# Fitting a minibinder to a Vibrio vulnificus endonuclease

This site on the DNA/RNA non-specific endonuclease of Vibrio vulnificus posed a problem of mixed chemistry. A nonpolar patch lay among charged and amide side chains, where helices met strands. A binder had to cover the patch without stranding those polar groups away from water.

Target sequence: MFNPLDWVEPLGLAKCPKITKDSSGRIIQWDSEVSPEDIGTGTATNQKARDYARSLGAHNDDAGHALGSKLGGTGTNTDNIFPQAPKVNRGPFRVMEKNIAERVNQTGQSAKLTVKANYDGPSTRPSSLEYTAVFEDGTKMYRKFGN

Starting binder, 94 residues: DKVEELEKLLSELPFSVKNPDDAVEKLKEIYELLKEIEEEELRSVYLDSLAIRAYMVAKKKISSKKLLEFIKEVAEETGEEEFKKIYKIVEKAQ

In silico complex, binder last:
Amino acid sequence: MFNPLDWVEPLGLAKCPKITKDSSGRIIQWDSEVSPEDIGTGTATNQKARDYARSLGAHNDDAGHALGSKLGGTGTNTDNIFPQAPKVNRGPFRVMEKNIAERVNQTGQSAKLTVKANYDGPSTRPSSLEYTAVFEDGTKMYRKFGN
Amino acid sequence: DKVEELEKLLSELPFSVKNPDDAVEKLKEIYELLKEIEEEELRSVYLDSLAIRAYMVAKKKISSKKLLEFIKEVAEETGEEEFKKIYKIVEKAQ
Repeated sequence: MFNPLDWVEPLGLAKCPKITKDSSGRIIQWDSEVSPEDIGTGTATNQKARDYARSLGAHNDDAGHALGSKLGGTGTNTDNIFPQAPKVNRGPFRVMEKNIAERVNQTGQSAKLTVKANYDGPSTRPSSLEYTAVFEDGTKMYRKFGN
Repeated sequence: DKVEELEKLLSELPFSVKNPDDAVEKLKEIYELLKEIEEEELRSVYLDSLAIRAYMVAKKKISSKKLLEFIKEVAEETGEEEFKKIYKIVEKAQ
């Protein structure tokens, strides 16, 4: 049975951030807004996202979400993907995402998220990331990560 | 694994605690575990996790001298502004 209302449930709910590129076409910033309804609604990476990340970074890099899957971020739109060190992706960056999700759920506030990528010279692999979350009450969380 | 134990303790706060003293003991355990994390970046984000949980415990309106003393200790040892803010909130609520 196919009915227009039934199509809403399987539609891709995952979000892709607004991206900013430098003159070389490298993504230098991702901007998102996350509400409680977005928590847990993201999608895992597919093979094309993983291949994309490795084409820009090291052969063993993860396809890192700029907007995390726990925060509603897409794993399949390469605009939301960057080559990320596995140790960072699976460690402190993931904990940052968990902290944001917890605070959004706990307070019911939306958060505006900015992830900035820094690069050394002409590299297409970020050397570091800066993550800022600004909540509706004006408070913020900020951490810088190596890569 | 220290990280696995740390995550378990975090998941238990503030809802799976018997009383205010139990909550403070779990917060102290989390703090001791995260101090053993060598990587500064990972330790720093877990310190943020601790701050979130300490605030949640404080909001249960169970005033505790032990909680206030713990928050003060963390603020002094780490210099983290979030713990200084939580201290003022908890102190004012007494």

Nothing was tested at the bench: all structures and effects on binding were model predictions. Each mutant was built on the incumbent, the best design so far, and compared with it.

## Mutant 1

The binder's third helix received L to A at position 42 and S to I at position 44. L42 had rested on the target's G91 and P92, and S44 on its R143. The pair was predicted to weaken binding greatly, and no reliable placement emerged. Alanine may have been too short to cover the patch, or branched isoleucine awkward beside the arginine.

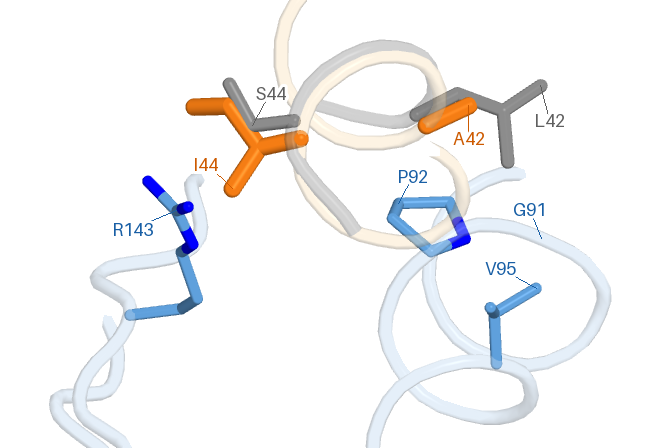
L to A at position 42 and S to I at position 44, overlaid on the earlier pose near target G91, P92 and R143, with old side chains gray, new ones orange and target residues blue. The close-ups each come from a single predicted structure, whose polar contacts are dashed; a bond that most other predictions lack is treated as absent in the text.

## Mutant 2

L to A at position 42 was now paired with Y to Q at position 46, whose ring had lain against target V95. Predicted affinity decreased sharply, leaving the pose uncertain. Both mutations removed nonpolar surface, which probably left G91, P92 and V95 poorly covered.

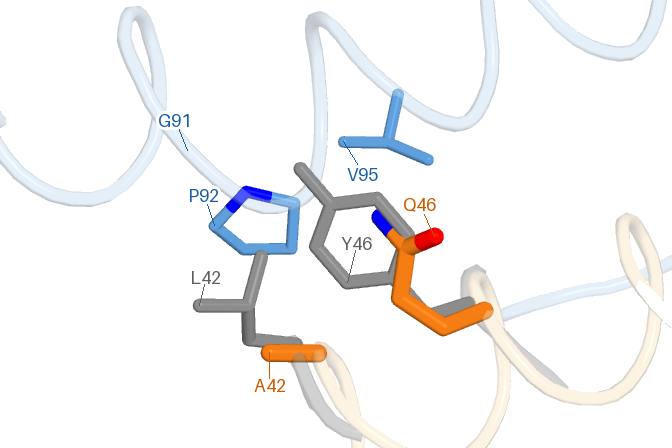
L to A at position 42 and Y to Q at position 46, overlaid on the earlier pose beside target G91, P92 and V95.

## Mutant 3

The same binder residues, facing G91, P92, R143 and V95, changed together: L to W at position 42, S to W at position 44 and Y to I at position 46. The modelled interaction got weaker. W42 reached V95 as well as G91 and P92, and W44 lay on R143, but I46 only grazed V95. Binder Y55 and K85 gained contacts with target Q106 and T139, while binder R53 stopped packing against E102. The bulky rings may have disturbed the helix's seating.

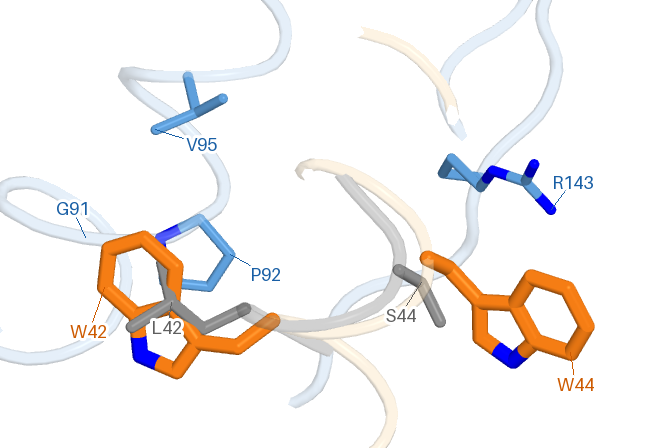
L to W at positions 42 and 44, with target G91, P92, V95 and R143.

## Mutant 4

E to W at position 7, in the first helix, came with D to V at position 48, in the third. These binder acids had formed salt bridges with target K98 and R143, respectively. The change was computed to be strongly unfavorable, with no trustworthy pose. Uncharged replacements could not balance either positive group, a likely cost.

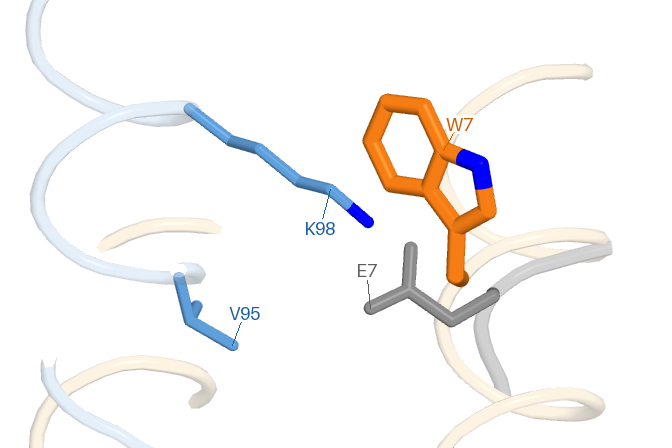
E to W at position 7, overlaid on the earlier pose near target V95 and K98.

## Mutant 5

E to V at position 7 and Y to E at position 46 altered the binder's partners for K98 and V95. This was predicted to be very harmful, and the model found no convincing arrangement. Plausibly the chemistry was mismatched twice, with hydrocarbon offered to a lysine and a carboxylate to a valine.

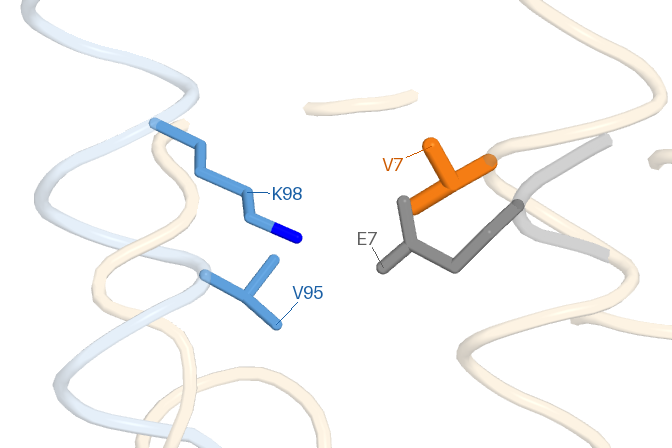
E to V at position 7, overlaid on the earlier pose beside target V95 and K98.

## Mutant 6

Three binder side chains were shortened: E to S at position 7, E to D at position 41 and I to V at position 52. E7 had paired with K98, and I52 had touched N99. E41 had packed against P92 and F145 while hydrogen bonding to the backbone of G146. Predicted affinity decreased steeply, and the placement became unreliable. Lost reach was one possible cause, since even aspartate, which kept the charge, was a carbon shorter.

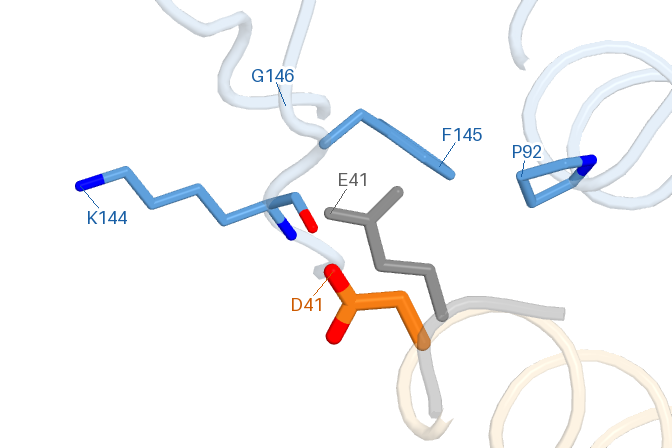
E to D at position 41, overlaid on the earlier pose among target P92, F145 and G146.

## Mutant 7

E to R at position 41 and I to V at position 52 were joined by M to F at position 56, where methionine had leaned on target Q106. Together they were predicted to weaken binding severely. No dependable pose remained. Arginine could not accept a hydrogen bond as glutamate could, and a rigid ring might have crowded Q106.

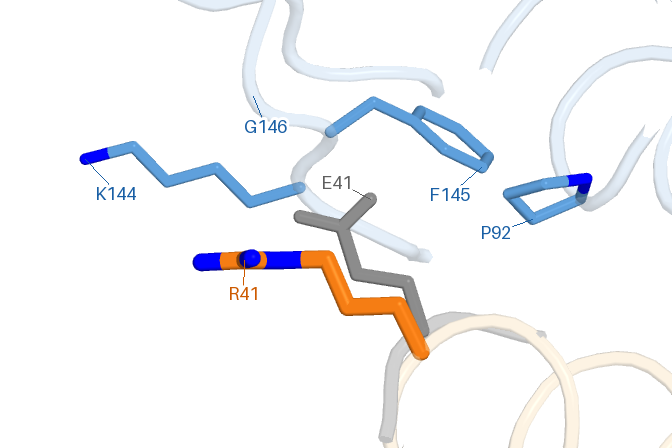
E to R at position 41, with target P92, K144, F145 and G146.

## Mutant 8

M to A at position 56 trimmed the binder's contact with Q106, and S to P at position 63 changed a loop residue with no lasting target contact. The modelled interaction got much stronger, and this mutant became the incumbent. A56 scarcely met Q106, P63 stayed clear of the target, and binder R53 lost its packing on E102 but kept the salt bridge. The contacts offered no clear explanation. Alanine may have relieved crowding, or proline stiffened the loop; neither was tested alone.

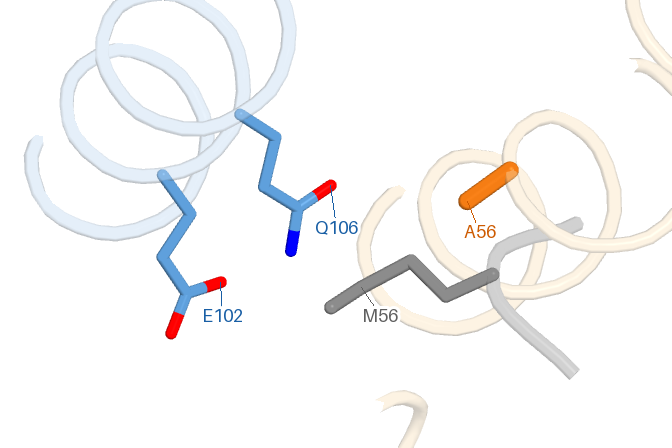
M to A at position 56, near target E102 and Q106.

## Mutant 9

With A56 and P63 carried forward, the mutations were E to F at position 7, S to T at position 44 and E to M at position 82. In the incumbent, E7 and E82 bridged to target K98 and R103, while S44 met R143 through packing and a backbone hydrogen bond. The set was computed to be unfavorable. T44 kept both contacts, F7 just brushed K98, and M82 settled on target M141. Binder V45 gained contact with R143, and I52 with R103 and Q106, but these apparently did not repay two lost salt bridges.

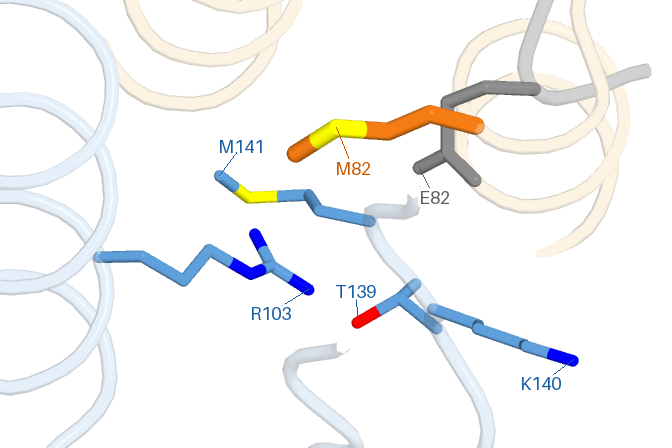
E to M at position 82, with target R103, T139 and M141.

## Mutant 10

P to A at position 14 and E to K at position 39 changed loop residues that lacked stable target contacts in the incumbent. Y to E at position 55 replaced a hydrogen-bond partner of target D137. A large decrease in predicted affinity followed, and the pose shifted. A14 remained out of contact and E55 bridged to R103, but K39 sat near the target's positive K87, and binder E80 lost its bridge to R143. Repulsion and displacement may have outweighed the new ion pair.

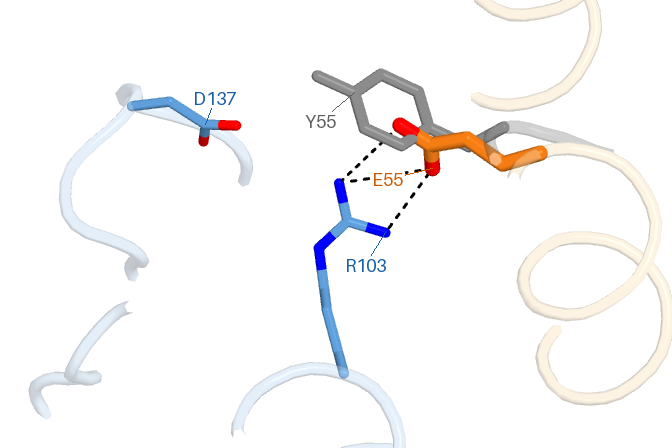
Y to E at position 55, with target R103 and D137.

## Mutant 11

E to D at position 7 and E to Y at position 80 altered the binder acids paired with K98 and R143. The combination was predicted to be harmful. D7 switched to target R94, Y80 hardly touched R143, and binder V45 picked up packing there. The new partnerships seemed poor substitutes for the original salt bridges.

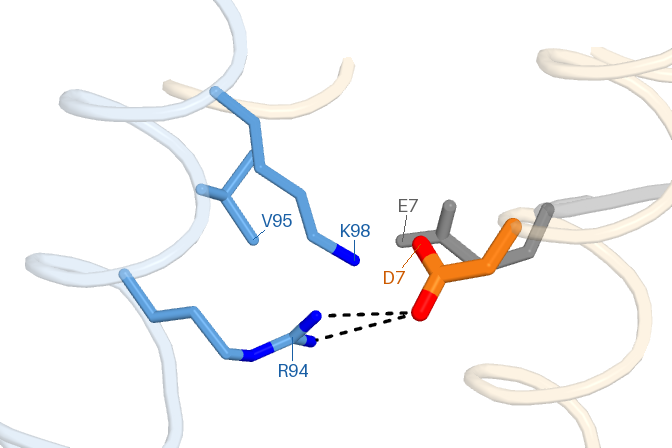
E to D at position 7, with target R94, V95 and K98.

## Mutant 12

S to A at position 49 and R to K at position 53 affected a hydrogen bond to target N99 and a salt bridge to E102. The modelled interaction got far weaker. The binder adopted a different pose, with A49 against target S23 and S24, and K53 hydrogen bonded to the backbone of S24. The hydroxyl, the arginine's broad charged tip, or both had probably helped locate the helix.

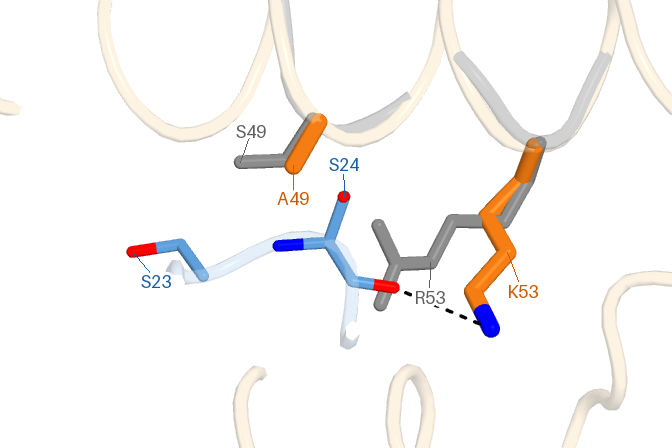
S to A at position 49 and R to K at position 53, near target S23 and S24, with the old binder overlaid on the new pose.

## Mutant 13

E to G at position 41 removed the side chain spanning P92, F145 and G146, while E to L at position 80 replaced a charged partner of R143. Predicted affinity decreased. G41 retained only a trace of contact with P92, and L80 made no consistent contact, although binder V45 gained R143. The lost packing and polar bonds were likely causes, and glycine may also have loosened the helix.

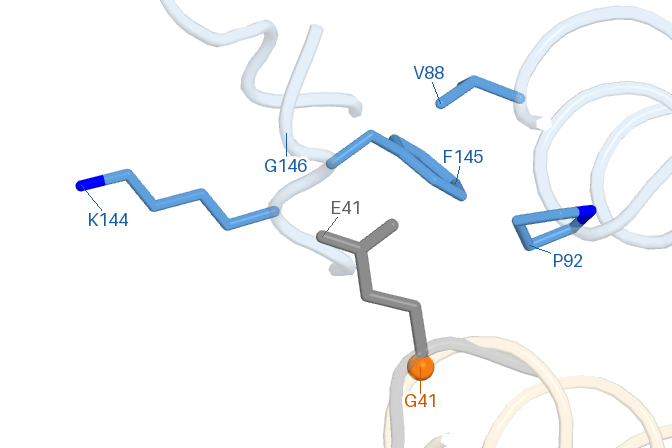
E to G at position 41, with target P92, F145 and G146.

## Mutant 14

The third helix received V to E at position 45, Y to F at position 46 and D to N at position 48. V45 had nestled among target P92, V95 and F145, its backbone hydrogen bonded to N99. Y46 had covered V95, and D48 had touched M141 and bridged to R143. The trio was computed to be highly unfavorable, and no credible pose resulted. Pushing a charge into the nonpolar patch was the leading suspect, though neutralizing D48 may have contributed.

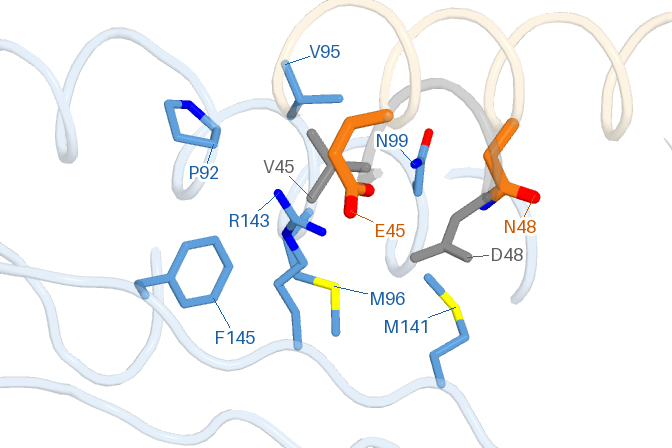
V to E at position 45 and D to N at position 48, with target P92, V95, M141, R143 and F145.

## Mutant 15

L to Y at position 27 and I to A at position 71 changed the second and fourth helices, at residues without persistent target contacts. Y to R at position 55 replaced the partner of target D137. These mutations were predicted to strengthen binding, making this the incumbent. Y27 and A71 stayed off the interface, R55 lay near the like-charged target R103, and binder E82 lost its bridge to R103. Those contacts did not account for the gain, which might have arisen within the binder's own fold.

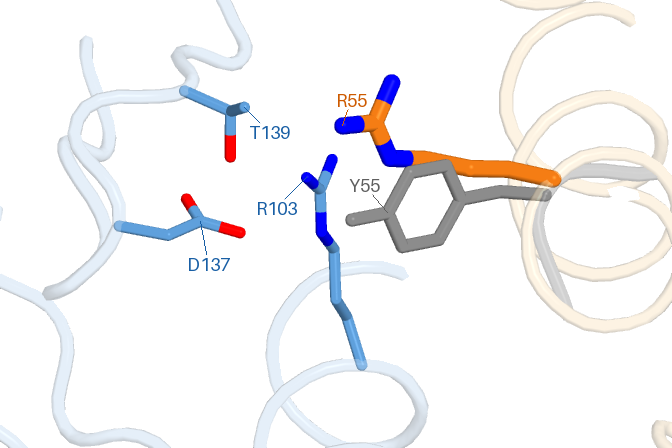
Y to R at position 55, with target R103, D137 and T139.

## What the predictions favored

Mutant 15 was the best overall, with predicted binding far stronger than at the start and a confidently modelled interface. It carried the mutations of mutants 8 and 15: Y27, R55, A56, P63 and A71.

Final binder: DKVEELEKLLSELPFSVKNPDDAVEKYKEIYELLKEIEEEELRSVYLDSLAIRARAVAKKKIPSKKLLEFAKEVAEETGEEEFKKIYKIVEKAQ

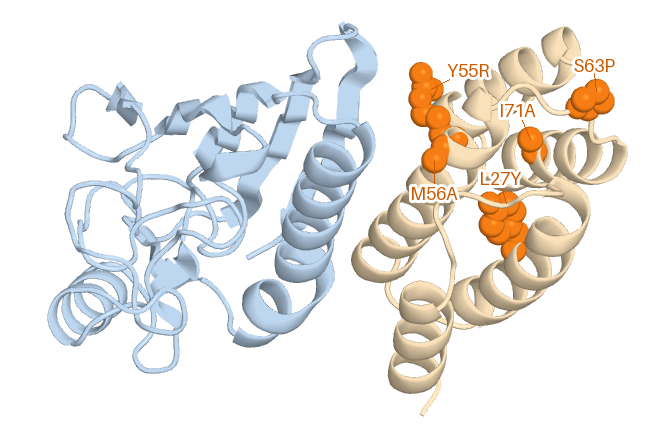
The whole final complex, with the target pale blue, the binder pale orange and side chains differing from the start as orange spheres.

The binder's third helix carried most of the interface. The predictions favored nonpolar cover from binder L42, V45 and Y46 over target G91, P92, V95 and F145, with E41 long enough to reach the backbone of G146. Binder I52 packed against target N99 and R103, and F15 against Q106.

Around that core, they favored binder acids at positions 48 and 80 for R143, a small serine at 44 beside it, and glutamate at 7 for K98. Serine at 49 suited N99, and arginine at 53 suited E102. Both improvements in predicted binding came from the edge of the interface or beyond it, and included alanine at 56 and arginine at 55.

The predictions argued against shrinking the nonpolar cover, placing charge within it, stripping those polar partners, or putting a positive residue near target K87. Because every mutant combined mutations, these preferences remained inferences, and an added contact or salt bridge did not guarantee stronger predicted binding.